# Minibinder design review: Helicobacter NAD(P)H-binding protein

Target, NAD(P)H-binding protein from Helicobacter: RVEVVEGNALDENALKKAMSDVNVVYGNLYGTDTPQMARVIIDSMQQVGLKRLVWITSFGVYNGQYQEIPESELRRIANYIAPHREEVKIIESSPLDYTIIRAQWFSNADEIDYKLTQKGEAFKNPSGRISRKSIADLIVKLCTTKDFGIGQSLGINKPLR

Starting binder: GKEFDLSAPYRYEVTEQGAVLFIKREEVDEPLLAALLIALMDAKSAEELIKTFEEIGEEFERREN

Backbone model:
């Protein structure tokens, strides 16, 4: 059964109520307020005793620490990358059993075809596009496989062929 | 104000800035979850996402009958 609730990710009371009788939280948020949303979600999870957080964000959030993606790709997302950089810092500093998914540009290709890169590795095909179906496959596995991805930041890459 | 259905295995908080999904791992229907995730990543507004989520949920319930 699917229940849809229209809400605000900054509403801590609504979040804690939604967290009743569940054990995985998945965040798919964007915009200038995502660091604050991540903080509120993490705080709410800690208050109710939930640990498992799966969070999708942008590739390139680690540029400046290492060359995660080429500067040409970073420039294409420069206008909106800053809040995602901050949200990642917030999540990585948390005590949660988190997994961060760093995605490149999406496609509608009808395929499941991806490779994962760890934090510290450059993206393998940074100019490529990753299908939404591939991202969904990874998320389902992260949510349903015990101990998979915990404490990791994974780049999801469309492979070079 | 909409109310949560606390008995449901999937809950979604939807905003104009995306969505937060609340999942009970033990009760996941993997094809259903994949469909919801693809719709979430493809949606252009909160209103469209809510409508699409409800349609997907109803479709999956019909298949079980």
């Amino acid at each position: 059964r699917v229940e849809v609730v229209e809400g605000n990710a900054l509403d801590e009371n609504a979040l804690k109520k939604a967290m009743s009788d569940v054990n995985v939280v998945y965040g798919n948020l964007y915009g200038t307020d995502t660091p604050q949303m991540a903080r509120v979600i993490i705080d709410s999870m800690q208050q109710v005793g939930l640990k498992r957080l799966v969070w999708i964000t942008s590739f390139g959030v680690y540029n400046g620490q290492y060359q995660e993606i080429p500067e040409s790709e970073l420039r294409r997302i420069a206008n909106y990358i800053a809040p995602h950089r901050e949200e990642v810092k917030i999540i990585e500093s948390s005590p949660l059993d988190y997994t961060i998914i760093r995605a490149q540009w999406f496609s509608n290709a009808d395929e499941i075809d991806y490779k994962l890169t760890q934090k510290g590795e450059a993206f393998k095909n940074p100019s490529g596009r990753i299908s939404r179906k591939s991202i969904a496959d990874l998320i389902v596995k992260l949510c349903t496989t015990k101990d998979f991805g915990i404490g990791q930041s994974l780049g999801i890459n469309k492979p070079l062929r | 104000g909409k109310e949560f259905d606390l008995s449901a295995p999937y809950r979604y908080e939807v905003t104009e800035q995306g969505a937060v999904l609340f999942i009970k791992r033990e009760e996941v229907d993997e094809p259903l979850l994949a469909a919801l995730l693809i719709a979430l990543m493809d949606a252009k507004s909160a209103e469209e996402l809510i409508k699409t989520f409800e349609e997907i949920g109803e479709e999956f319930e019909r298949r079980e009958n």

All structures and outcomes here are computed predictions, not measurements.

## 1. R11T, first strand

R11T leaves computed binding about level with the starting design, which serves as the template. Binder R11 lies against target A18 and hydrogen-bonds to the backbone of A18 and S20. The shorter threonine gives these up and only grazes target E3, suggesting that the arginine's contacts are dispensable.

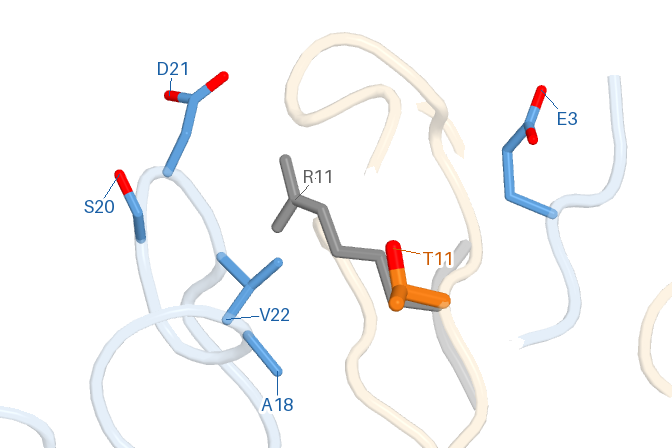
R11T, with the old side chain in gray, the new one in orange and target E3, A18, S20, D21 and V22 in blue. Here and below, any dashes link polar atoms that lie close in one sampled model; a bond that most other predictions lack is treated as absent in the text.

## 2. F53P, second helix

With F53P, computed binding hardly moves. The phenylalanine rests on target V4, whereas proline finds no lasting contact with the target. Proline also tends to disrupt helices, so its tolerance hints that F53 contributes little in this template.

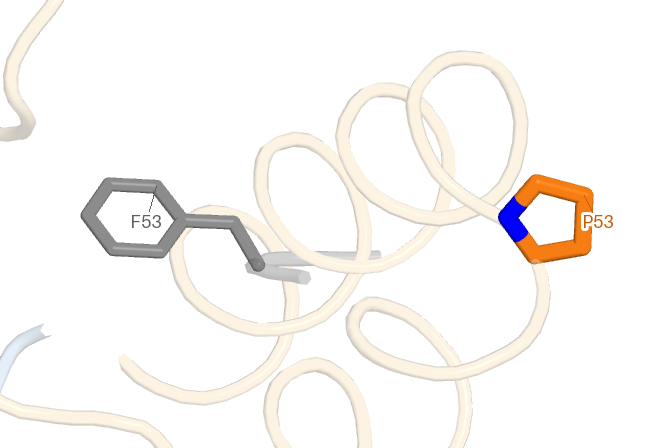
F53P, with the old binder laid onto the new pose and no target residue close enough to draw.

## 3. R25S, loop after the second strand

The R25S mutant is expected to bind about as well as the template. Serine gives up the arginine's packing against target N23, V24 and T144, but keeps the backbone hydrogen bond to N23 and adds one through its side chain. A small polar residue appears sufficient.

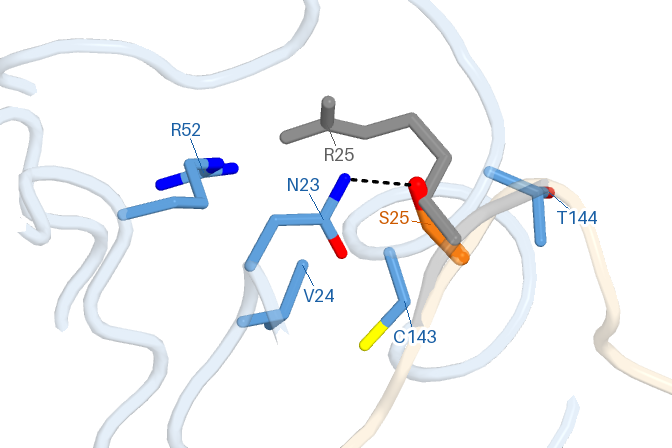
R25S beside target N23, V24, R52, C143 and T144.

## 4. A34L, first helix

Computed binding holds steady with A34L. Alanine only brushes target A136 and V140, while the larger leucine settles against both. Binder I38 loses its own contact with A136, however, so the edit may simply redistribute hydrophobic packing along this target helix.

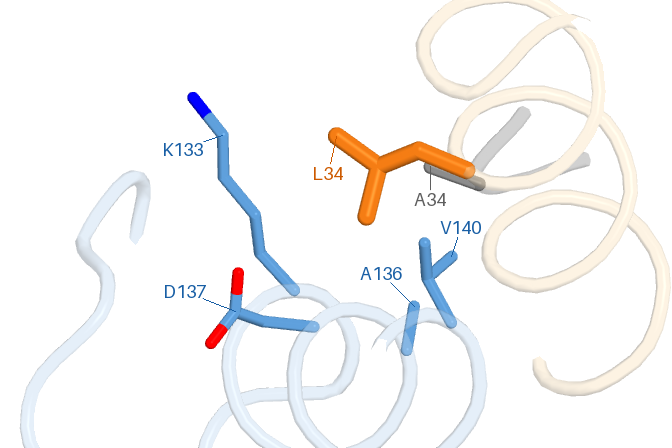
A34L with target K133, A136, D137 and V140.

## 5. Q17N, loop between the strands

Q17N makes no appreciable difference to computed binding. Both amide residues touch target M37 and pair with Y30 through the main chain, and asparagine adds a side-chain hydrogen bond to the Y30 backbone. Binder F4 and D5 also reach target E3, and binder L40 meets target Y26, without evident benefit.

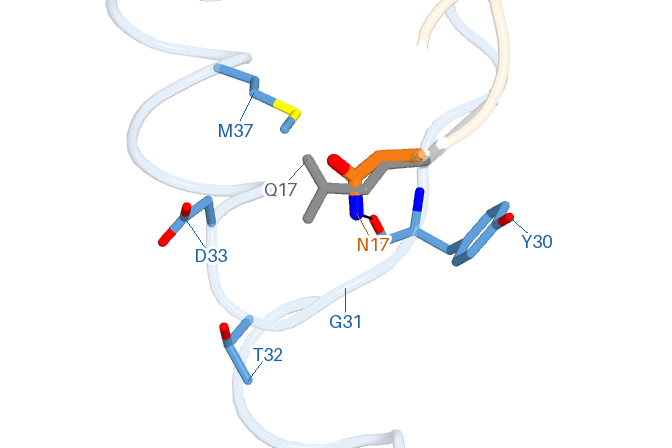
Q17N near target Y30, G31, T32, D33 and M37.

## 6. E13H, first strand

E13H is expected to be neither a stronger nor a weaker binder. Histidine reproduces the glutamate's contacts, lying against target G7 and N8 and hydrogen-bonding to the N8 backbone. This target loop seems to have no particular need for a negative charge.

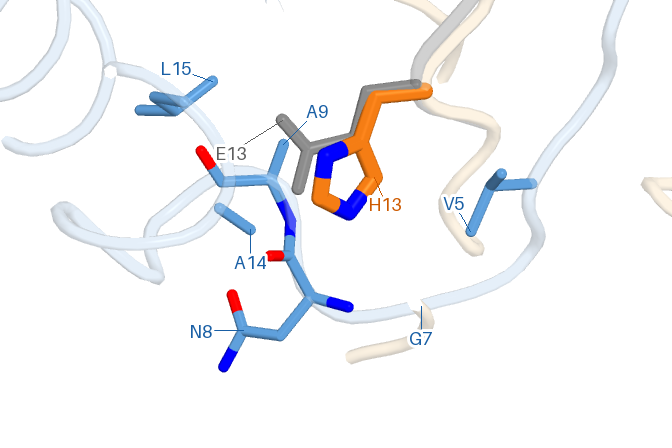
E13H with target V5, G7, N8 and A9 among its neighbours.

## 7. A19P, second strand

Computed binding goes down with A19P. The main-chain hydrogen bond with target N28 survives, and contacts appear elsewhere, including binder T15 on target A9, so the contacts do not explain the drop. Proline has a constrained backbone and no amide hydrogen, which may suit this paired strand poorly.

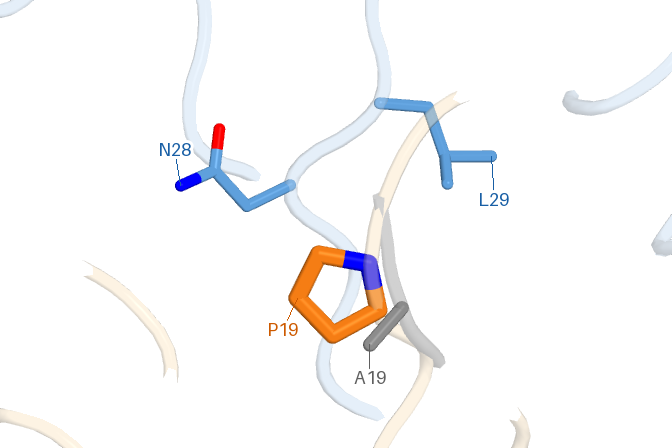
A19P next to target N28 and L29.

## 8. F4I, N-terminal loop

F4I leaves computed binding essentially unchanged. Binder F4 has no consistent partner in this template, whereas isoleucine nestles against target V5 and K17. Binder E61 also gains a hydrogen bond to the backbone of target R1, but a larger contact area does not necessarily improve the prediction.

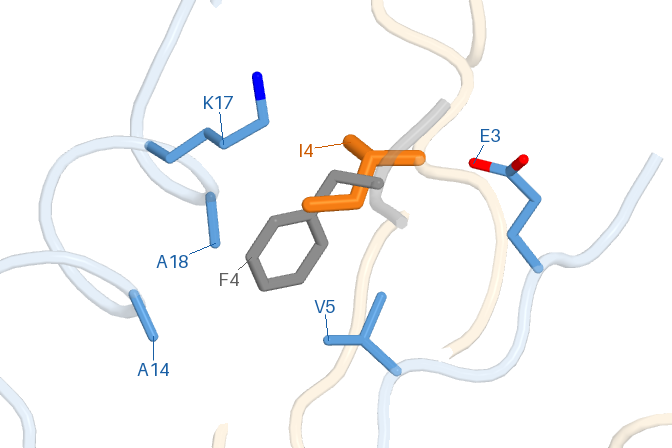
F4I with target E3, V5, A14, K17 and A18.

## 9. R25G, loop after the second strand

The R25G mutant roughly matches the template in computed binding. Glycine loses the arginine's packing against target N23, V24 and T144 while retaining the backbone hydrogen bond to N23. Together with R25S, this suggests that any contribution here comes mostly from the main chain.

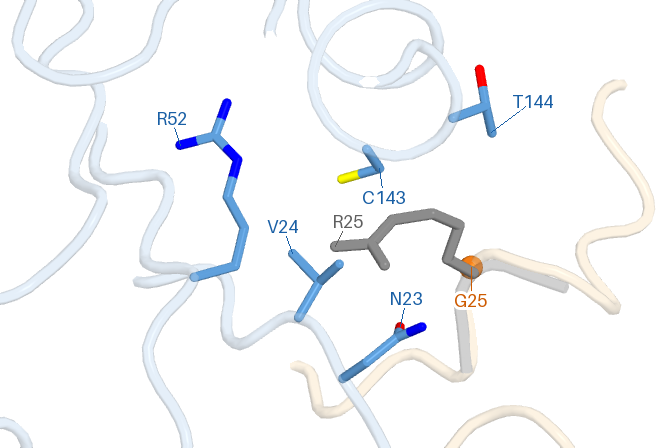
R25G alongside target N23, V24, R52, C143 and T144.

## 10. F22P, second strand

Computed binding stays about the same with F22P. Phenylalanine covers a hydrophobic patch of target L15, A18, M19, V22 and V25, of which proline still reaches A18, M19 and V22. New contacts from binder Y10 to target R1 and V2, and from binder D5 to target E3, may offset the loss.

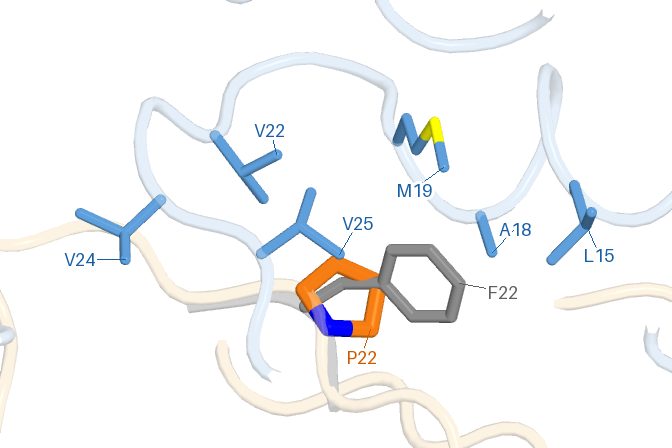
F22P facing target L15, A18, M19, V22, V24 and V25.

## 11. Y12I, first strand

With Y12I, computed binding goes up, and this mutant becomes the template. Tyrosine lies across target V2 and V4 and pairs with the V5 backbone. Isoleucine gives up V4, keeps the rest and extends the main-chain pairing to target E3.

Beta-branched residues favor extended backbones, so isoleucine may help the binder and target strands line up. The binder's N-terminal segment also engages: its E3 forms a salt bridge with target K17, while its F4 and L6 meet target E3 and S20, respectively.

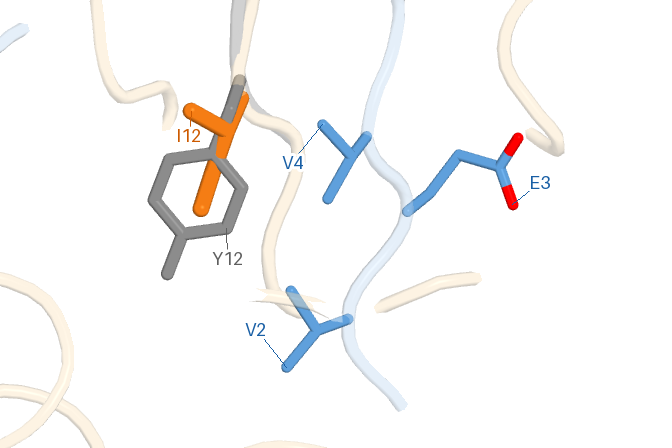
Y12I against target V2, E3 and V4.

## 12. F53L, second helix

Adding F53L gives what is expected to be a stronger binder, and the template now carries both Y12I and F53L. Leucine rests on target V4, as phenylalanine does. Elsewhere, binder E13 gains packing against target V5, and binder I23 against target V24 and C143. The salt bridge to target K17 disappears, along with the packing of binder I12 on target V2 and of binder Q17 on target Y30.

A smaller, helix-friendly side chain may let the binder settle better while still covering V4, which the proline of mutant 2 does not. That mutant has Y12, though, so the comparison is indirect.

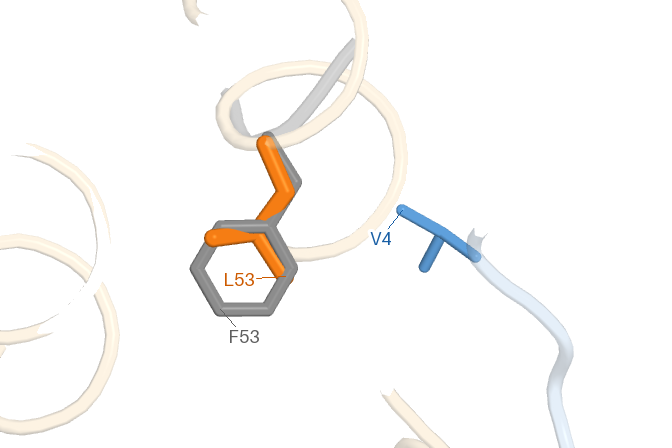
F53L beside target V4.

## 13. Q17N, loop between the strands

On the updated template, Q17N again leaves computed binding about where it is. Main-chain pairing with target Y30 and contact with M37 persist. This time glutamine has the side-chain hydrogen bond to the Y30 backbone and asparagine lacks it, the reverse of mutant 5, so that bond probably matters little.

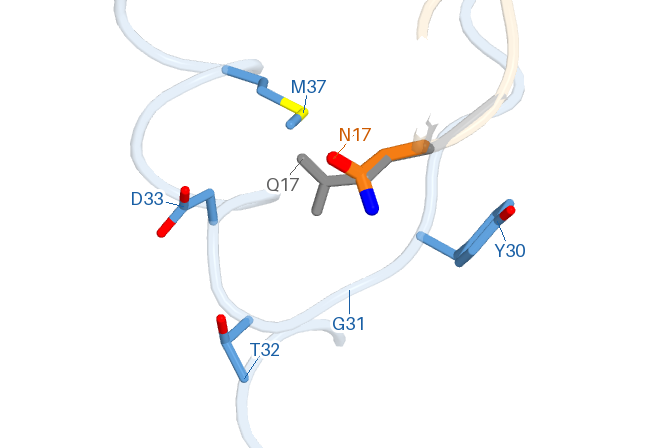
Q17N with target Y30, G31, T32, D33 and M37.

## 14. V14K, first strand

Computed binding goes down sharply with V14K. Lysine keeps the valine's main-chain hydrogen bonds with target V5 and G7, but binder Y10 no longer pairs with target R1, and binder A8 and L32 lose target E3 and V2, respectively. New contacts, such as binder L49 on target V4, do not compensate.

A long, charged side chain replacing a strand-favoring valine near target V4 and V5 plausibly unsettles the fit along this strand.

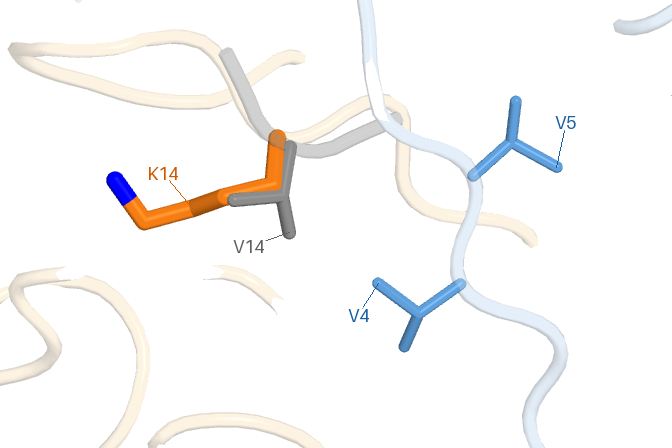
V14K near target V4 and V5.

## 15. L36K, first helix

The L36K mutant is expected to be a weaker binder. Both side chains touch target V2, but lysine brings a charge toward that nonpolar residue, a likely cost. Amid other shifts, binder E13 and I23 lose the packing against target V5 and V24, respectively, that arrives with F53L.

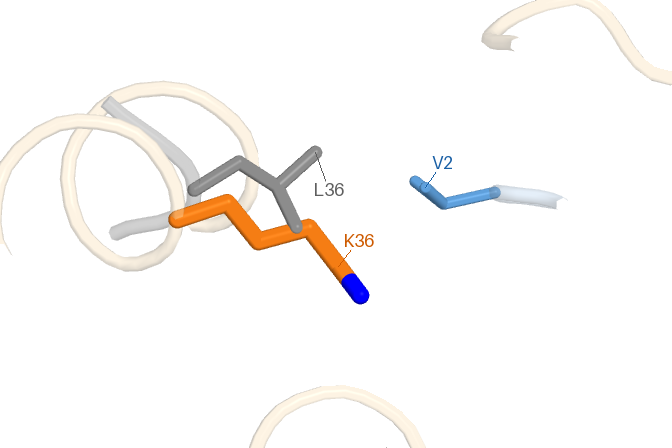
L36K next to target V2.

## 16. F22W, second strand

F22W has little effect on computed binding. Tryptophan covers the same target residues as phenylalanine: L15, A18, M19, V22 and V25. Since proline is also tolerated on the earlier template, this patch appears to accept largely nonpolar residues of quite different sizes.

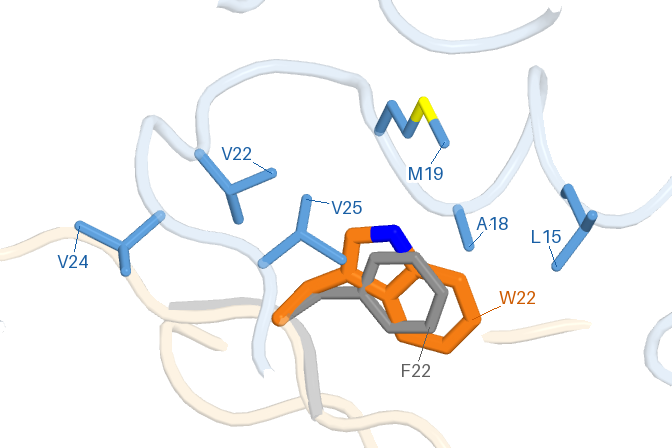
F22W among target L15, A18, M19, V22, V24 and V25.

## 17. R25E, loop after the second strand

R25E is expected to bind much like the template and is not carried forward. Glutamate keeps the backbone hydrogen bond and packing with target N23, and removes a positive charge from beside target R52. It loses the arginine's contact with target V24 and hydrogen bond to the C143 backbone. These effects may cancel, although the serine and glycine mutants suggest that this side chain simply matters little.

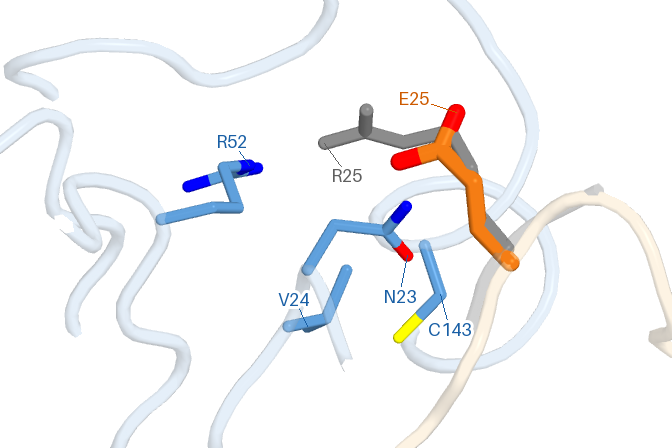
R25E with target N23, V24, R52 and C143.

## The best design and what the target wants

The best design of the series combines Y12I and F53L, and is expected to be a much stronger binder than the start, with a confidently predicted interface.

Final binder: GKEFDLSAPYRIEVTEQGAVLFIKREEVDEPLLAALLIALMDAKSAEELIKTLEEIGEEFERREN

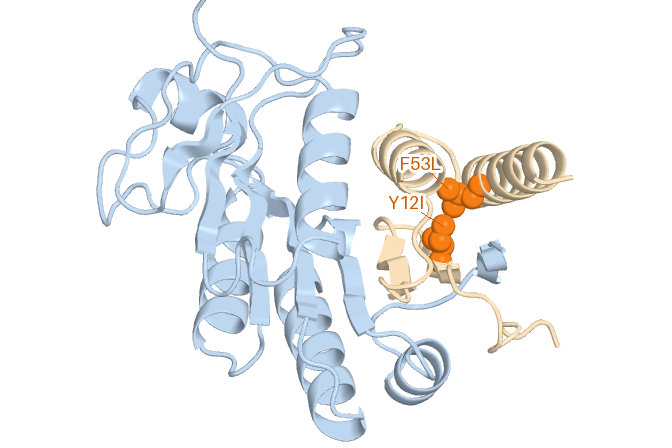
The whole final complex, with the target in pale blue, the binder in pale orange and the changed side chains, I12 and L53, as orange spheres.

The predictions favor a binder that pairs its strands with the target's backbone. Binder Y10, I12 and V14 run along target R1 to G7, while binder Q17, A19, L21 and I23 follow target Y30 back to N23. Isoleucine is preferred to tyrosine at binder position 12, and valine to lysine at 14, consistent with a need for compact, beta-branched side chains there.

Around these strands, the predictions favor nonpolar packing, with binder L36 on target V2 and binder L53 on target V4. Binder position 22 covers the patch around target M19 and gains nothing from extra bulk. Binder L33, L37, I38 and M41 line the target helix from R132 to V140, although no mutant tests them.

The edits to avoid are lysine at binder position 14 above all, lysine at 36 and proline at 19, each of which lowers computed binding despite keeping its own contacts. Binder positions 4, 11, 13, 17, 25 and 34 tolerate the substitutions tried, with no predicted gain.